Mutating a minibinder against MraZ

The target was the transcriptional regulator MraZ from an Anaerolineaceae bacterium.

Target sequence: MFCGRYKHNIDAKGRMTVPSIYRDNTPGNVVFVTIGFDGNLVAYSRSGFEVFAQAIIAKSFTDPRVRKFKRKFLGYSAELNYDTAGRILIPAYLREFANIEDQVVIVGVGDSFEIWSPEELAKIEEDSADSEANQDYWSELDLSTRGN

Starting binder: SAEEAERAYLRAIEAHFDYFDDWERRHNAGETTPEENRRFRRELAKSVERILIAAQRWQEAEEAEQ

Co-folded model of the target and the binder:
């Protein structure tokens, strides 16, 4: 279970600290990081990555097109080991994909955590706040009259 | 159906490689711009998402038929 939001610097080599409570949920001192679908990265434990990729990994290996895609898909992913300081080295191609420079925001989302550039995360949250459906949602929550 | 979901999955994979193989050839030859490379990365993510969705739908269809 990955919860919470953390902001960290990323060093010149591309290393970022993973919160210690997240490391307890990634046995074997390894985390799998791959491209996300919102201009971010997503990180999994080994078992979480296997569940995430099950629909691709478990499909027929007899079809050459499927085998080719499996090889490419694994190339979009990185198996990263924690160093002694609890940091992972995010490869340059993943940092470039997500526009990550010197800071990250780590967001726990249950079975995985996301790694964002702060700027890209702000853009996504701003867009969500402006949606018609989002306004209705917040209006219901704001009906609470708990005063100061 | 499972058969329809399988075909959709295979078509998504074929579309992915039709796009990726062309870009890769041009990129290795030094014929892509930084803007094209950024566009490719966005399209790559979308293509992978479509494949994952199709694979999940295929798995669900097979389970429903069991």
């Amino acid at each position: 279970m990955f919860c919470g939001r953390y902001k960290h610097n990323i060093d010149a080599k591309g290393r970022m600290t993973v919160p210690s409570i997240y490391r307890d949920n990634t046995p074997g001192n390894v985390v799998f990081v791959t491209i996300g679908f919102d201009g971010n990265l997503v990180a999994y434990s080994r078992s979480g990555f296997e569940v995430f990729a099950q629909a691709i990994i478990a499909k027929s290996f007899t079809d050459p097109r499927v085998r080719k895609f499996k090889r490419k898909f694994l190339g979009y992913s990185a198996e990263l080991n924690y160093d002694t300081a609890g940091r992972i080295l995010i490869p340059a191609y993943l940092r470039e994909f997500a526009n990550i420079e010197d800071q990250v925001v780590i967001v726990g989302v249950g079975d995985s955590f996301e790694i964002w550039s702060p700027e890209e995360l702000a853009k996504i949250e701003e867009d969500s706040a402006d949606s018609e459906a989002n306004q209705d949602y917040w209006s219901e929550l704001d009906l609470s009259t708990r005063g100061n | 159906s499972a058969e329809e979901a399988e075909r959709a999955y295979l078509r998504a994979i074929e579309a992915h490689f039709d796009y990726f193989d062309d870009w890769e050839r041009r990129h290795n030859a030094g014929e892509t711009t930084p803007e094209e490379n950024r566009r490719f990365r966005r399209e790559l993510a979308k293509s992978v998402e479509r494949i994952l969705i199709a694979a999940q739908r295929w798995q669900e269809a097979e389970e429903a038929e069991q």

All structures and binding outcomes here were predicted, not measured.

Round 1. Computed for E14Y: essentially unaltered binding. In the binder's first helix, Glu14 had formed a salt bridge with target Arg65. Tyrosine kept contact with Arg65 and hydrogen-bonded to target Asp63, while binder Asp18 took over the salt bridge. The exchanges apparently balanced, and the starting design remained the baseline.

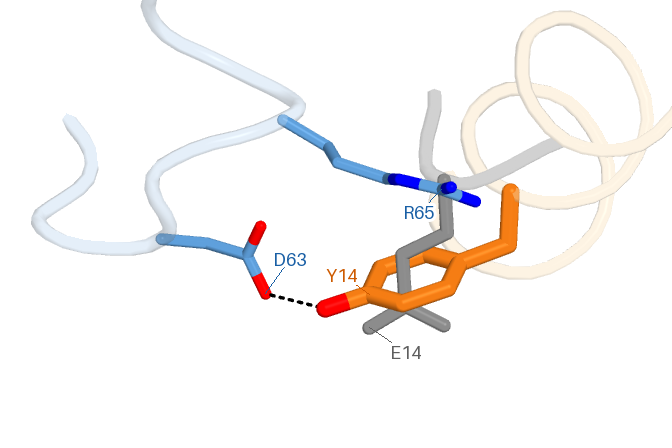
E14Y beside target Asp63 and Arg65, with the old side chain gray, the new one orange and target residues blue. Only one of the repeated predictions is pictured each time, with dashes for its possible hydrogen bonds; the text counts only contacts that most of the models share.

Round 2. With S47A in place, the binder roughly matched the baseline in predicted binding. Neither serine nor alanine at this second-helix position touched the target consistently, which probably explains the indifference. Ser47 stayed.

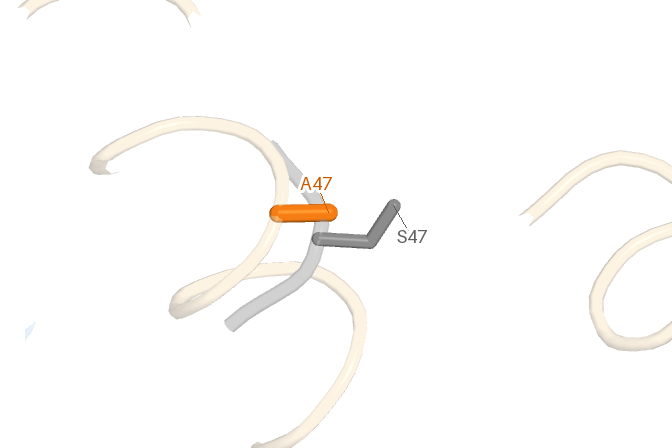
S47A, with no target residue near enough to draw.

Round 3. D21K and Q59F together were expected to lower affinity. Binder Asp21 had paired with target Lys68, and binder Gln59 had hydrogen-bonded to target Lys59. The variant could not be placed reliably on the target. A lysine facing Lys68 might have been repelled, but the two mutations' effects were inseparable. Neither was kept.

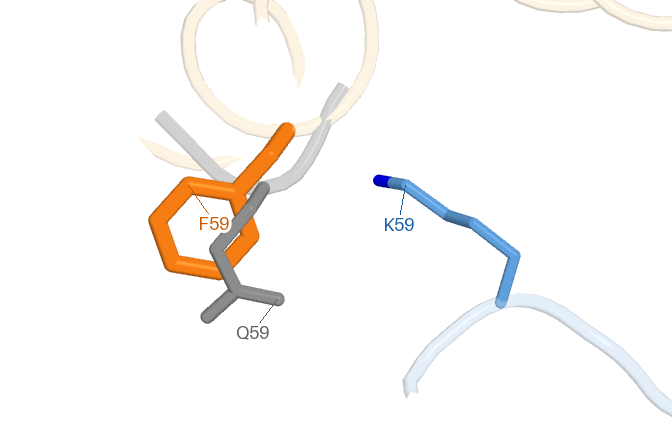
Q59F and target Lys59.

Round 4. The computed verdict on F20L was unchanged binding. Leucine lay against target Lys72 as phenylalanine had, suggesting that this contact did not require a ring. The salt bridge from binder Asp21 to target Lys68 lapsed without evident cost. The baseline stood.

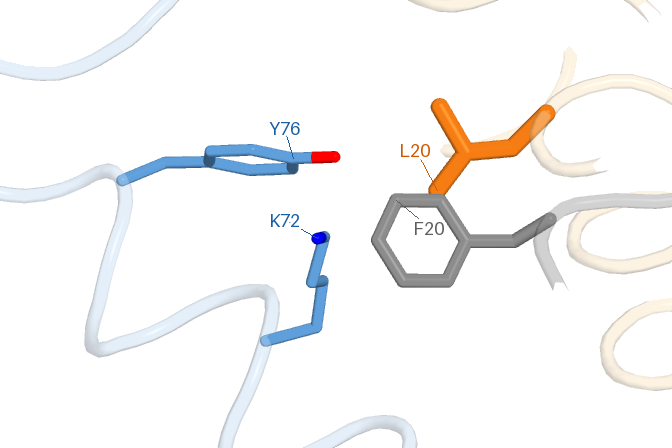
F20L near target Lys72 and Tyr76.

Round 5. Computed for F17A with L44M: about the same binding. Binder Phe17 had covered target Lys68, Phe69 and Lys72, whereas alanine reached only Lys68. Methionine preserved Leu44's contact with target Tyr76, and binder Phe20 now met Tyr76 too, perhaps offsetting the lost ring. The pair was not adopted.

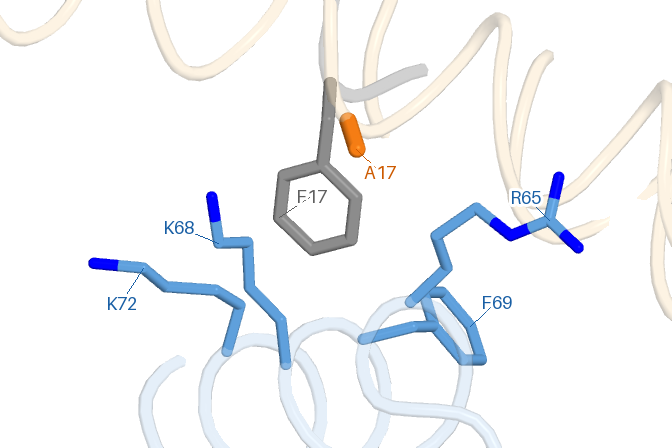
F17A beside target Arg65, Lys68, Phe69 and Lys72.

Round 6. With E49V and Q59W in place, the binder underperformed the baseline in prediction. Binder Glu49 had rested on target Phe37, and Gln59 had bonded to target Lys59, but the new binding mode was uncertain. As in round 3, an aromatic residue at binder position 59 accompanied a loss, though again it was not tested alone. Both mutations were dropped.

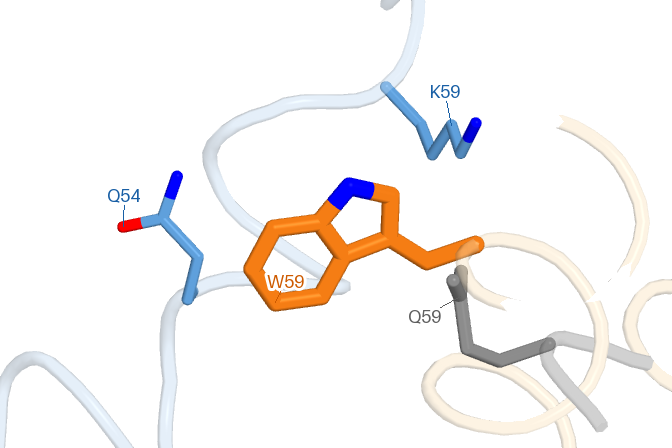
Q59W near target Gln54 and Lys59.

Round 7. Y9M was expected to leave affinity intact. Tyr9, early in the binder's first helix, had leaned on target Lys59 and Val66, while methionine only grazed Val66. Binder Gln59 also lost its hydrogen bond, so neither that bond nor the ring seemed essential in this baseline. Tyr9 was retained.

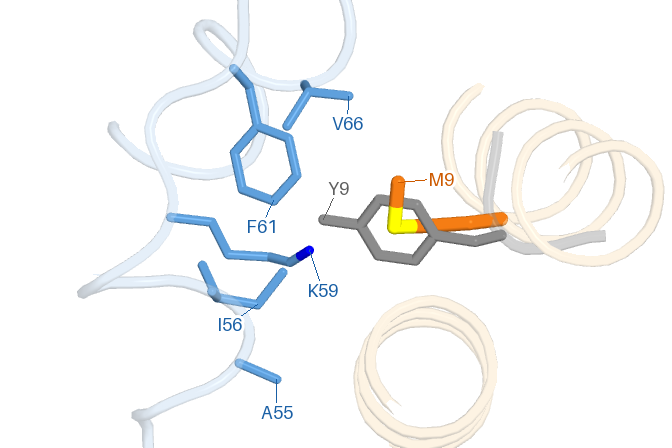
Y9M among target Ala55, Ile56, Lys59, Phe61 and Val66.

Round 8. The predicted verdict on I13W was reduced binding. Binder Ile13 had nestled against Arg65, Val66 and Phe69 on a target helix. With tryptophan, no dependable complex emerged, plausibly because the bulky indole did not fit that space. The mutation was rejected.

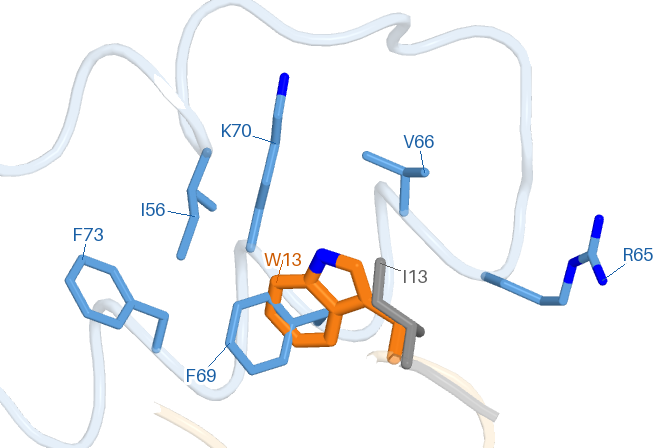
I13W, laid onto the earlier design's pose, with target residues including Arg65, Val66 and Phe69.

Round 9. Computed for Y9I: no real change in binding. Isoleucine gave up the tyrosine's contacts with target Lys59 and Val66 and merely brushed target Ile56. Like methionine, it suggested that a smaller nonpolar side chain was tolerable here. The baseline was unchanged.

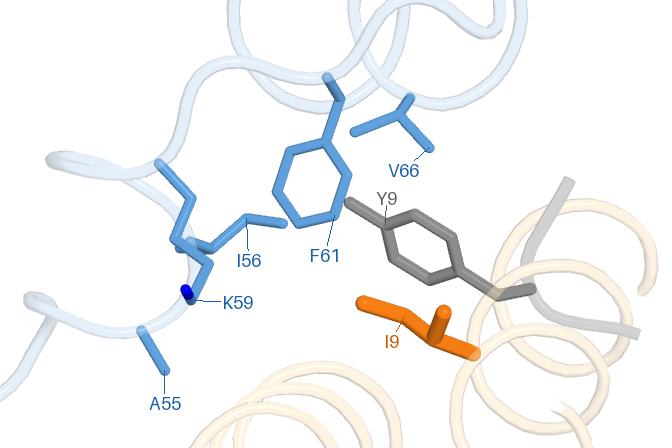
Y9I among target Ala55, Ile56, Lys59, Phe61 and Val66.

Round 10. With Y9R in place, the binder was predicted to fall below the baseline, and its position on the target became uncertain. Since methionine and isoleucine had been tolerated, the likelier problem was a positive charge beside target Lys59 and nonpolar Val66, rather than loss of the ring. Tyr9 stayed.

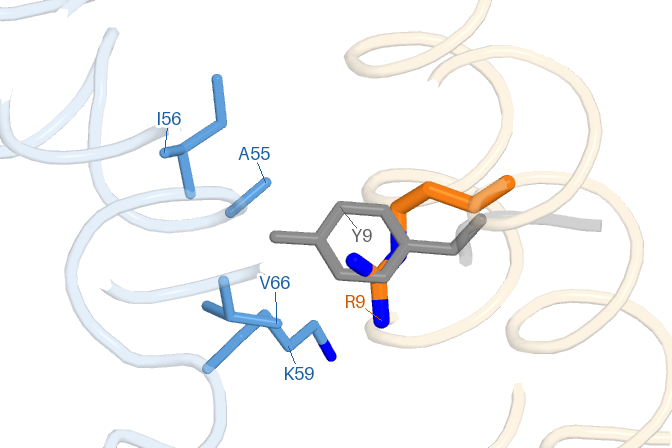
Y9R, laid onto the earlier design's pose, near target Ala55, Ile56, Lys59 and Val66.

Round 11. L52Y was expected to raise affinity greatly. In the binder's second helix, tyrosine met the same target residues as leucine had: Phe37, Phe52 and Ile56. Its broader ring probably filled this hydrophobic, partly aromatic patch better. Binder Tyr9 also gained a hydrogen bond to the backbone of target Ile56. The L52Y design became the baseline.

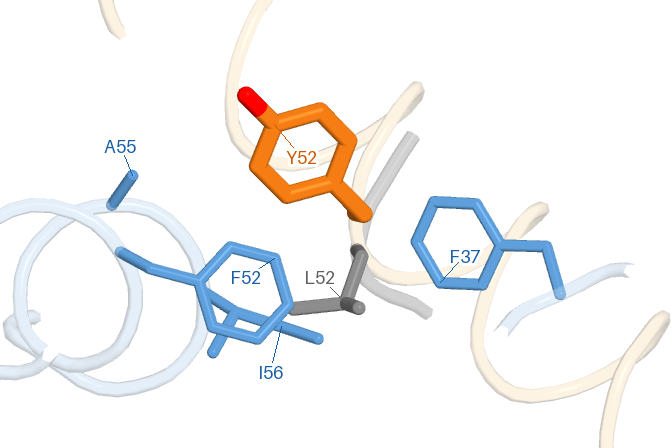
L52Y with target Phe37, Phe52, Ala55 and Ile56.

Round 12. The computed verdict on I13V with E49L was reduced binding. Valine still touched target Arg65 and Phe69 but no longer reached Val66, while leucine preserved Glu49's contact with target Phe37. An underfilled site at binder position 13 was a plausible cause, although E49L could have contributed. Neither was carried forward.

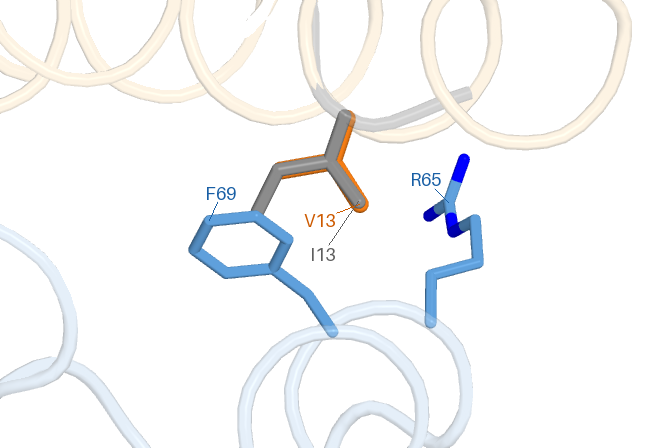
I13V near target Arg65 and Phe69, with the old binder laid onto the new pose.

Round 13. Computed for H27F: tighter binding. Neither histidine nor phenylalanine, late in the binder's first helix, made a steady contact with the target, so the contacts did not explain the gain. H27F joined L52Y in the baseline.

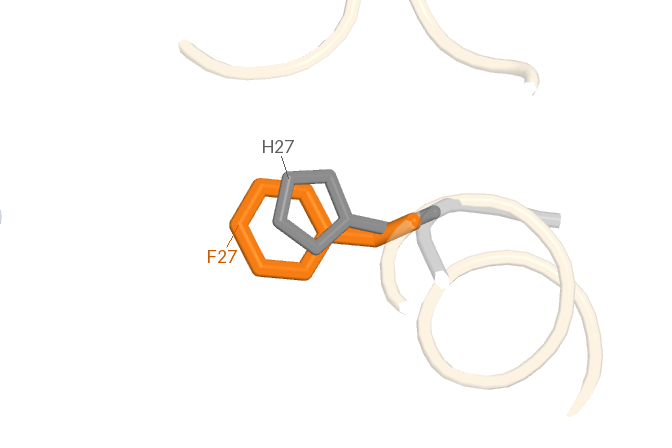
H27F, with no target residue within drawing range.

Round 14. With I13L in place, the binder outperformed the baseline in predicted binding. Leucine kept isoleucine's target partners, Arg65, Val66 and Phe69. Nearby, binder Phe17 gained contact with Arg65 and binder Asp21 paired with target Lys72, though binder Glu62 lost its salt bridge to target Lys59. Leucine has the same size but branches farther from the backbone, which may have suited both the site and the helix. I13L was kept.

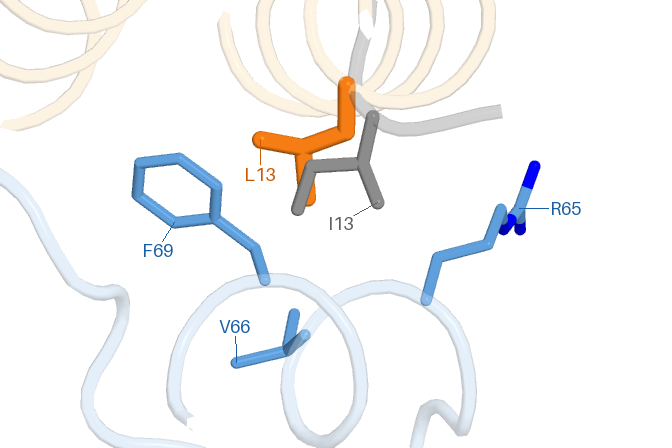
I13L against target Arg65, Val66 and Phe69.

Round 15. R41L and E49D together were expected to lower affinity sharply. Binder Arg41 had lain against target Glu96 and Phe97, and Glu49 against target Phe37. The variant had no trustworthy bound arrangement. Leucine removed a positive charge near Glu96 and aspartate offered less reach toward Phe37, so either could have mattered. Both were discarded.

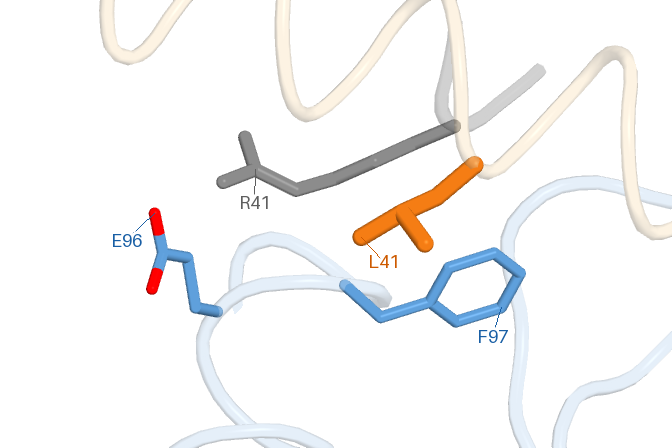
R41L beside target Glu96 and Phe97.

Round 16. The predicted verdict on F17R was greatly reduced binding. Binder Phe17 had sat among target Arg65, Lys68, Phe69 and Lys72. Arginine lost that packing and brought its charge close to Lys68, whose salt bridge with binder Asp21 disappeared. Because alanine had been tolerated in round 5, albeit with L44M and on an earlier baseline, repulsion seemed a better explanation than the missing ring alone. Phe17 stayed.

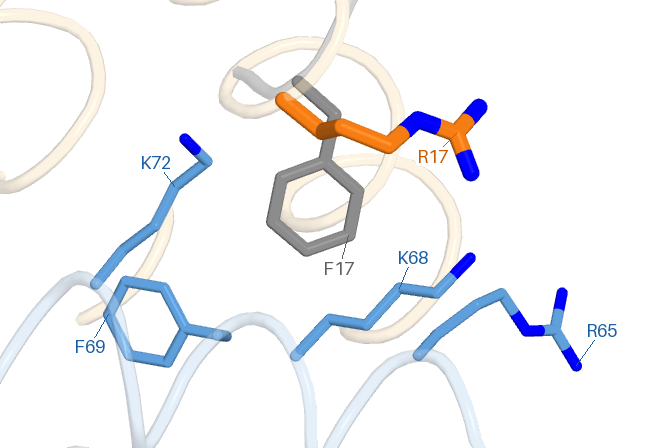
F17R among target Arg65, Lys68, Phe69 and Lys72.

Round 17. Computed for F17Y with I51M: much weaker binding. Binder Phe17 and Ile51 had both touched target Phe69, with Ile51 also meeting target Ile56. The variant's placement was too uncertain to assign contacts. The added hydroxyl or the flexible methionine might have disturbed this packing, but neither was isolated. The baseline stood.

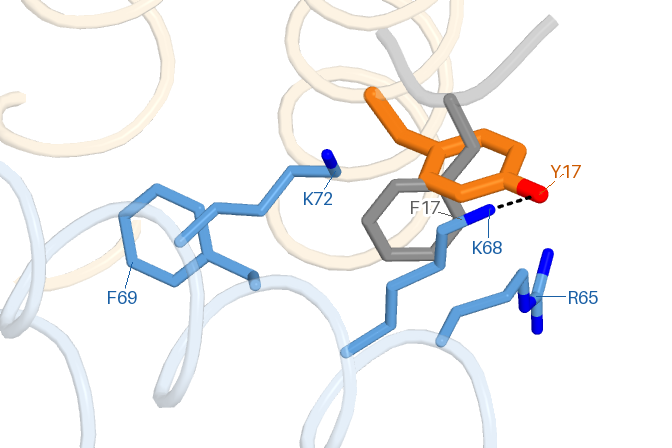
F17Y with target Arg65, Lys68, Phe69 and Lys72.

Round 18. With N28R and A45G in place, the binder was predicted to surpass the baseline. Binder position 28 had no steady target contact before or after. Ala45 had pressed on target Phe37, whereas glycine only skimmed target Gly36, Phe37 and Phe97. New contacts joined binder Glu24 to target Tyr76, binder Phe27 to target Glu96, and binder Arg41 to the backbone of target Phe97. Removing the methyl group may have allowed a closer approach, but neither mutation could be credited alone. Both were kept.

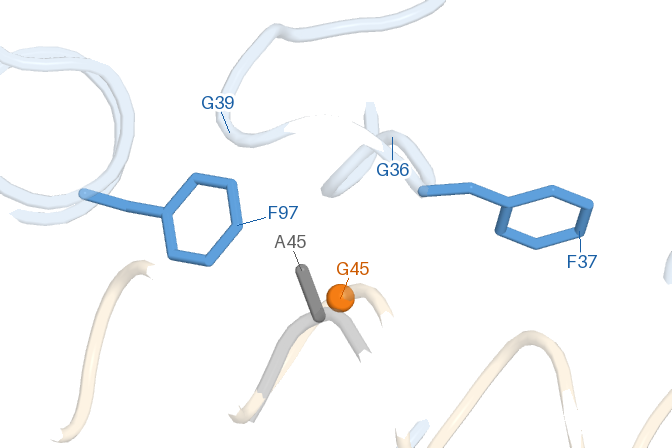
A45G near target Gly36, Phe37, Gly39 and Phe97.

The best design carried I13L, H27F, N28R, A45G and L52Y. It had a confidently modelled interface and was predicted to bind far better than the start.

Final binder: SAEEAERAYLRALEAHFDYFDDWERRFRAGETTPEENRRFRRELGKSVERIYIAAQRWQEAEEAEQ

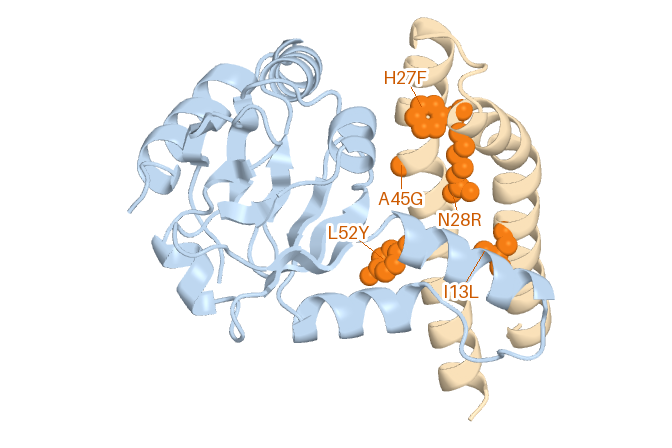
The final complex, with the target pale blue, the binder pale orange and side chains that differ from the start as orange spheres.

Overall, the predictions favored well-fitted hydrophobic contacts bordered by complementary charges. The clearest preferences were tyrosine at binder position 52, against target Phe37, Phe52 and Ile56, and leucine at 13, against target Arg65, Val66 and Phe69. Binder Phe17 and Ile51 completed the packing around Phe69, and Leu44 met target Ile35, Tyr76 and Phe97. Around these, binder Glu14, Asp21 and Glu24 paired with target Arg65, Lys68 and Lys72, while binder Tyr9 and Arg41 hydrogen-bonded to the target backbone, although some of these polar contacts were individually dispensable on the starting design. Phenylalanine at binder position 27 was favored for unclear reasons, and Arg28 with Gly45 only as a pair.

The predictions argued against arginine at binder positions 9 and 17, near the target's basic side chains, and against tryptophan's bulk at 13. Valine at 13, tyrosine at 17, lysine at 21, leucine at 41, methionine at 51, aromatic residues at 59 and replacements of Glu49 were disfavored only in pairs, so they warrant caution without individual blame.